A tyrosine on one of the target's helices is the most distinctive residue of this site, which also takes in a neighbouring proline-containing loop. The target is a SnoaL-like domain-containing protein from Streptomyces, and the binder is a 65-residue helical minibinder. Every structure and outcome here is computed, and none rests on a binding measurement.

Target: MSTQSPAGSDRATREVIDAYLARLAERDLDGAVRLFSESAEWVAPGSPEVPWSGNRTGRAGVQEFFTTLHAYLQPEEFTVTHIVVDGEQGVILGHLRDTVKATGAPLTTPFAAHLTVVGGQVTRYHLFEDTYALHRAATGA

Starting binder: MSEVERLRELLRERGYTIEDENDGARLIAEAAERLDENPGDEDARAVFRLVDRYRRAARREAAQQ

Initially, the binder's second helix lies against target E64, A71 and Y72, while its third reaches both Y72 and the loop around target P48 to S53. Each step mutates the reference, meaning the best design so far, and is compared with it.

## Step 1: A29Y

The predicted effect of A29Y is negative. On the binder's second helix, alanine only grazes target T67 and A71, whereas tyrosine rests against T67 and H70. The added packing does not explain the loss.

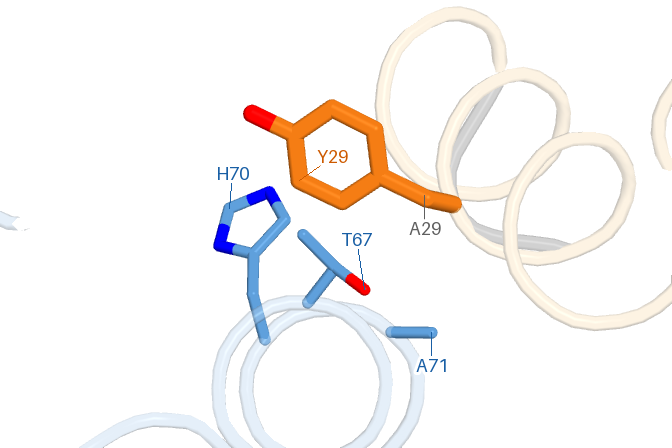
A29Y near target T67, H70 and A71, with the old side chain gray, the new one orange and target residues blue. Each close-up shows one of several predicted models, with close polar atoms joined by dashes; the text goes by what most predictions agree on, which may be fewer bonds.

## Step 2: R56I

R56I ranks far lower. This third-helix arginine hydrogen-bonds to the backbone of target E49 and A138, forms a salt bridge with E49 and packs against P51. Isoleucine has neither the reach nor the polar tip, which probably explains why no reliable pose emerges.

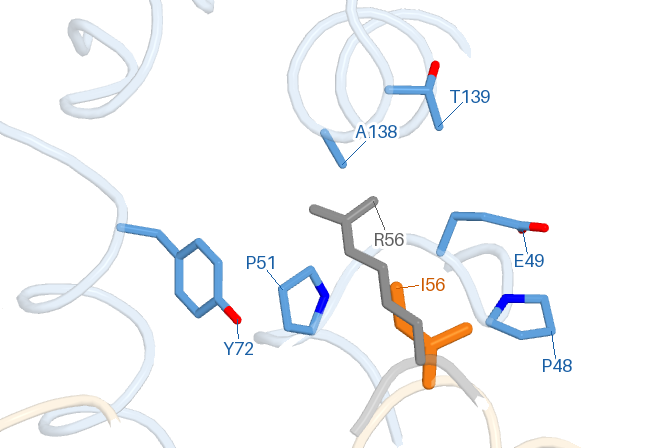
R56I with target E49, P51 and A138.

## Step 3: A32S

A32S is predicted to stabilize the complex and becomes the reference. Serine keeps the second-helix alanine's contact with target A71 and adds hydrogen bonds to the A71 backbone and to K101, plausibly the source of the gain. The binder also shifts: its R45 and F48 reach target K101 and A102 respectively, while A25 and R55 leave target E64.

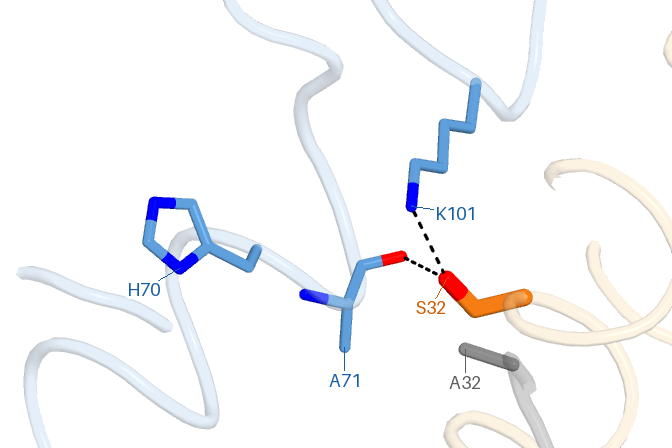
A32S beside target H70, A71 and K101.

## Step 4: I18V/F48L

The I18V/F48L variant is predicted to bind more weakly. Binder position 18, in a loop, has no persistent target contact with either side chain. On the third helix, F48 lies against target A71, Y72 and A102, whereas leucine meets K101 and A102.

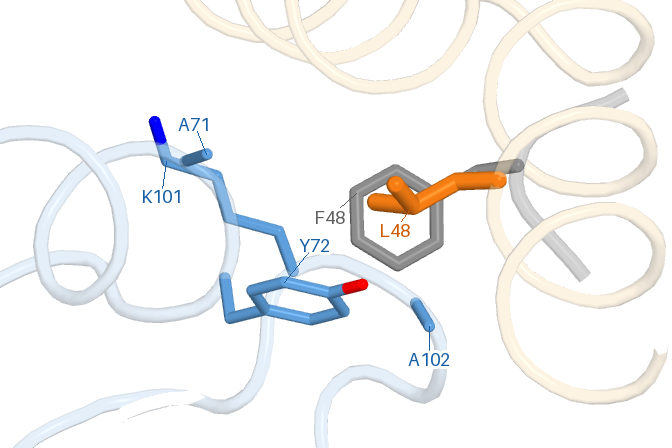
F48L among target A71, Y72, K101 and A102.

## Step 5: F48L

Alone, F48L also ranks lower, so I18V is not needed for a loss. Leucine again gives up target A71 and Y72, suggesting that the broad aromatic ring suits this surface better than a shorter, branched side chain.

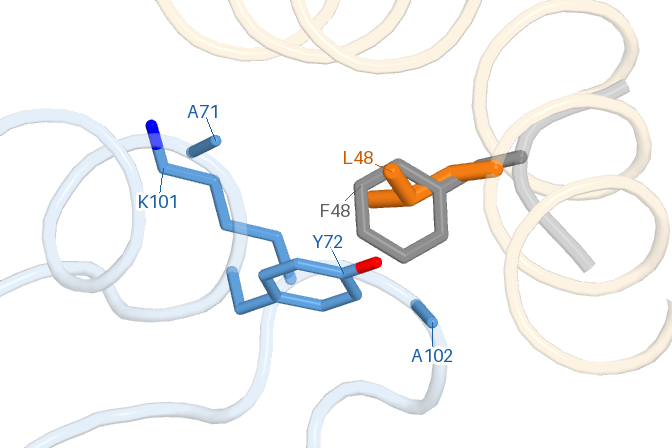
F48L with target A71, Y72, K101 and A102.

## Step 6: A29Y/R55V

Together, A29Y/R55V have a positive predicted effect, and both are carried forward. Binder position 29 goes from no steady contact to covering target T67, H70 and A71. On the third helix, R55's hydrogen bond to target Y72 gives way to valine packing against P51.

The binder shifts, bringing its N22 onto target E64 and A25 onto E64 and T67, while R45 releases target K101. Since A29Y alone ranked lower earlier, its value seems to depend on S32, V55 or both; this step cannot divide the credit.

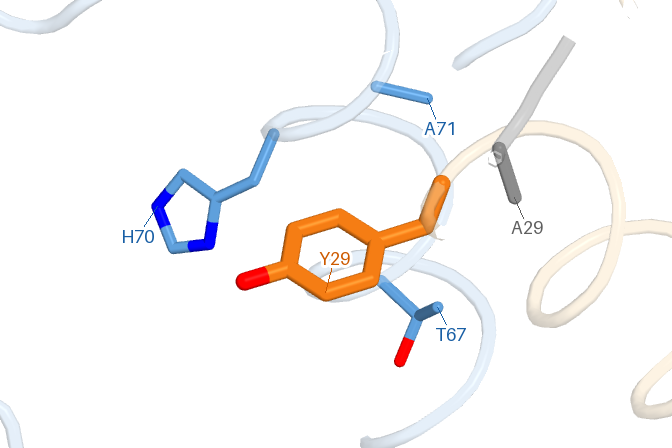
A29Y against target T67, H70 and A71.

## Step 7: D52A

D52A is predicted to destabilize the complex severely. The third-helix aspartate packs against target Y72 and hydrogen-bonds to it, a natural pairing of carboxylate and phenol. With alanine the binder cannot be placed with confidence, suggesting that this pairing anchors it.

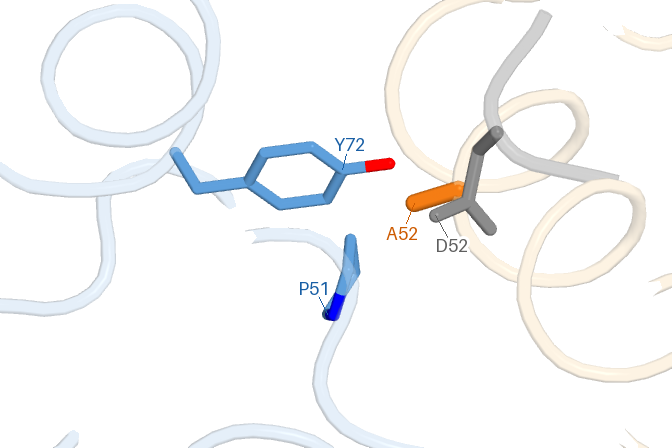
D52A near target P51 and Y72.

## Step 8: A25M

With A25M, the design ranks much lower. The second-helix alanine sits against target E64 and T67, but methionine only brushes T68. Binder N22 loses target E64, and Y29 moves from H70 to T68. The helices probably approach too closely here for a long side chain.

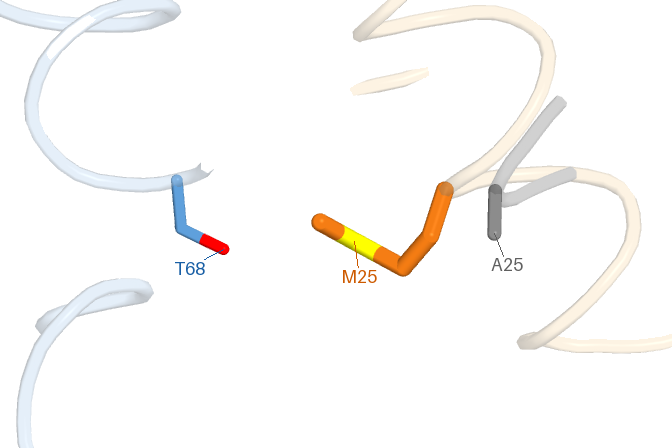
A25M near target T68, with the old binder laid onto the new pose.

## Step 9: R26E/N38D

The predicted effect of R26E/N38D is negative. On the second helix, R26 skims target T67 and glutamate makes no lasting contact; loop position 38 makes none either way. The binder moves, with N22 and A25 leaving the target helix. Added negative charge near target E64 might contribute, but neither mutation is isolated.

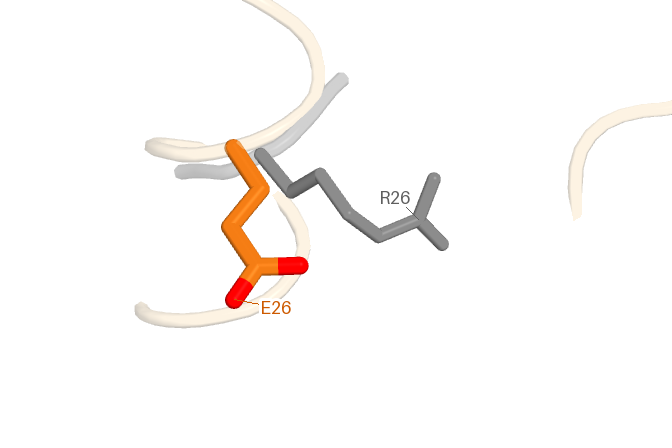
R26E, with the old binder laid onto the new pose and no target residue close enough to draw.

## Step 10: F48L

On this reference, F48L is predicted to bind far more weakly. Phenylalanine packs against target Y72, while leucine again turns to K101 and A102. Binder R45 and R49 gain hydrogen bonds to that loop's backbone, apparently poor compensation for N22 and A25 losing their hold on the target helix.

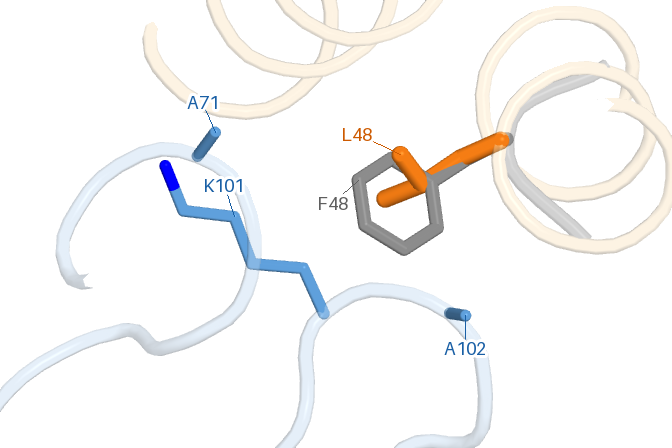
F48L with target A71, K101 and A102, the old binder laid onto the new pose.

## Step 11: E33I

E33I leaves the ranking essentially unchanged and is not kept. The second-helix glutamate forms a salt bridge with target K101, which isoleucine scarcely touches, and binder S32 loses its hydrogen bond to the target A71 backbone. Neither interaction appears indispensable here.

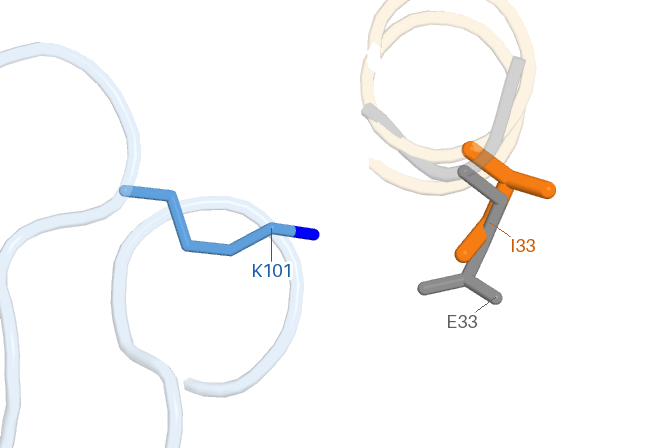
E33I beside target K101.

## Step 12: R59I

R59I is predicted to destabilize the complex. From the third helix, arginine hydrogen-bonds to the backbone of target G46, S47, P48, V50 and S53, and packs against P48, P51 and S53. Isoleucine keeps only the proline contacts, so this loop seems to want a polar partner as well as packing.

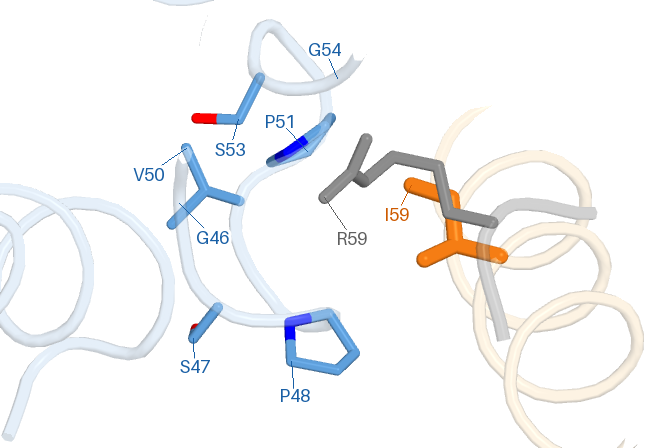
R59I at the target loop from G46 to G54.

## Step 13: E33F

E33F ranks lower. The salt bridge to target K101 disappears and the ring finds no stable partner. Isoleucine lost that bridge without penalty, so the contacts leave this result unexplained.

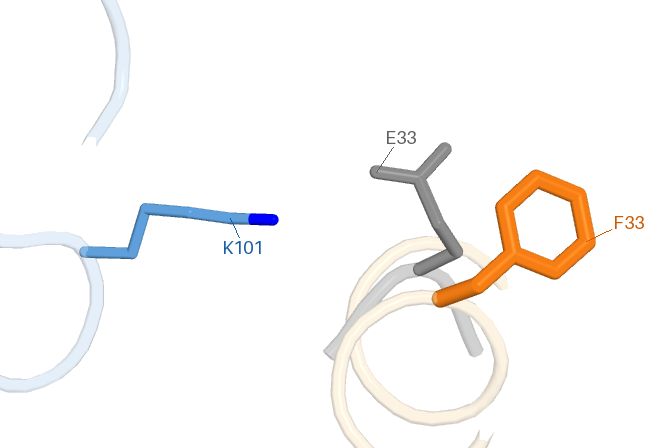
E33F near target K101.

## Step 14: A25P

For A25P, the predicted effect is strongly negative. Alanine's packing against target E64 and T67 vanishes and the binder shifts, its I28 leaving target A71 and its Y29 leaving H70. Proline lacks a backbone amide hydrogen and may distort the helix where it needs to fit closely.

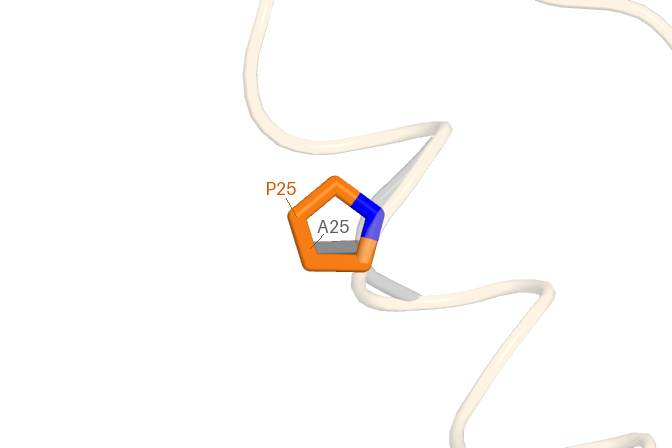
A25P, with the old binder laid onto the new pose and no target residue within drawing range.

## Step 15: R59H

The R59H variant is predicted to bind more tightly and becomes the reference. Histidine keeps arginine's packing against target P48, P51 and S53 and hydrogen-bonds to the V50 backbone and to S53. The bonds to G46, S47 and P48 go, as does binder V55's contact with target P51.

The contacts alone do not explain the gain. Perhaps a compact ring pays less for being held still than arginine does, while offering the polarity that isoleucine lacks.

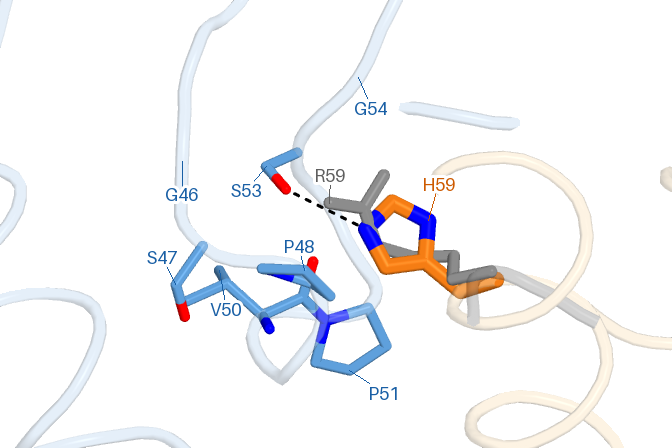
R59H at the target loop, including P48, V50, P51 and S53.

## Step 16: F48L

Here F48L ranks far lower. Although phenylalanine now only grazes target A71 and Y72, leucine once more settles against K101 and A102, and binder N22 and A25 detach from the target helix. The ring may matter more for orienting the binder than for its direct contacts.

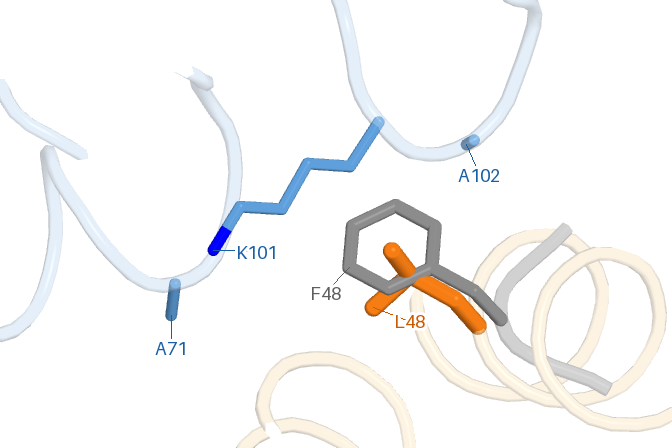
F48L near target A71, K101 and A102, with the old binder laid onto the new pose.

## Step 17: A25M

A25M is predicted to destabilize this complex greatly. Where alanine fits against target E64 and T67, methionine yields no trustworthy pose, again consistent with a lack of room.

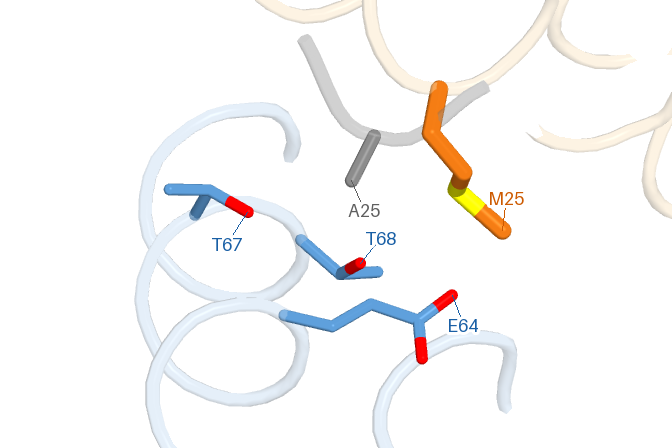
A25M with target E64, T67 and T68.

## Step 18: A25M/N38D

The pair A25M/N38D ranks much lower, with no dependable pose. Binder A25 had packed against target E64 and T67, while N38 had no regular contact. Methionine alone already causes such a loss, and the loop aspartate does not rescue it.

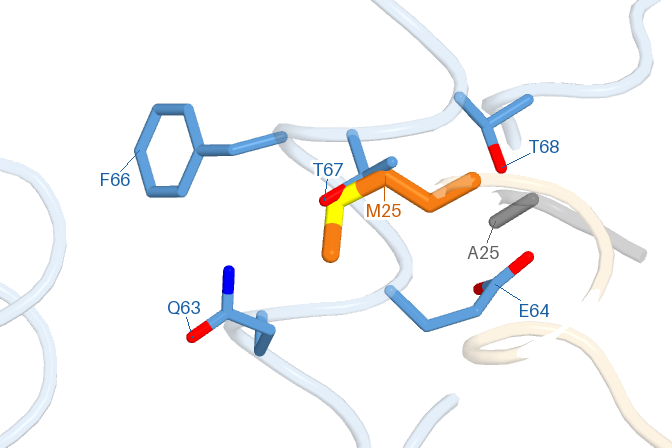
A25M near target E64, T67 and T68, with the variant laid onto the earlier design's pose.

## Step 19: Y29A

Reverting with Y29A has a large negative predicted effect. Tyrosine's packing against target T67, H70 and A71 is lost, and the binder slides toward K101 and A102 as its N22 and A25 disengage. In this background, the tyrosine appears to hold the second helix in place.

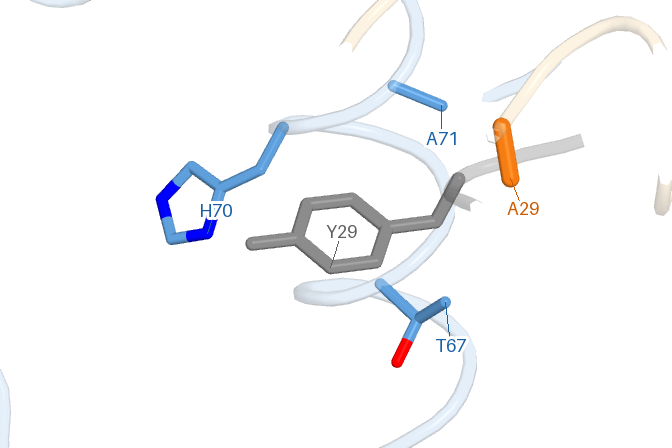
Y29A beside target T67, H70 and A71.

## What this target wants

The best design is the step 15 reference, carrying A29Y/A32S/R55V/R59H. It ranks far higher than the start, and its interface is predicted with confidence.

Final binder: MSEVERLRELLRERGYTIEDENDGARLIYEASERLDENPGDEDARAVFRLVDRYVRAAHREAAQQ

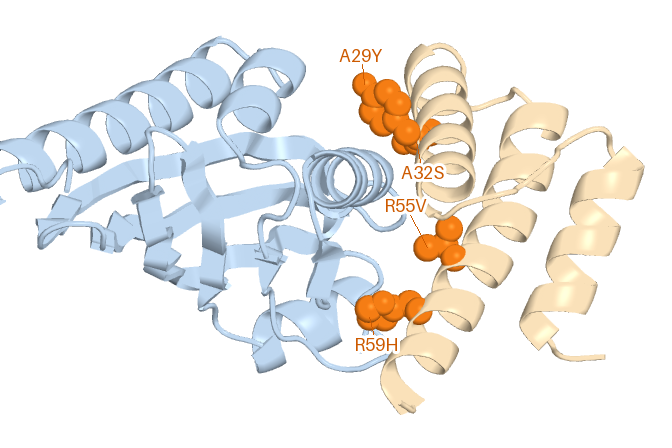
The final complex, target pale blue and binder pale orange, with side chains that differ from the start as orange spheres.

Along the target helix, the predictions favor a small alanine at binder position 25 against E64 and T67, and a serine at 32 within hydrogen-bonding reach of A71 and K101. They favor tyrosine at 29 across T67, H70 and A71, though only as seen alongside S32 and V55. Near target Y72, they favor aspartate at binder position 52 and phenylalanine at 48.

The target's proline-containing loop is predicted to prefer side chains that both pack and hydrogen-bond: arginine at binder position 56, and histidine ahead of arginine at 59. The salt bridge from binder position 33 looks optional.

The predictions argue against methionine or proline at 25, phenylalanine at 33, leucine at 48, alanine at 52 and isoleucine at 56 or 59. Once Y29 is in place, they also disfavor changes that trade the grip on target E64 and T67 for contacts with K101 and A102.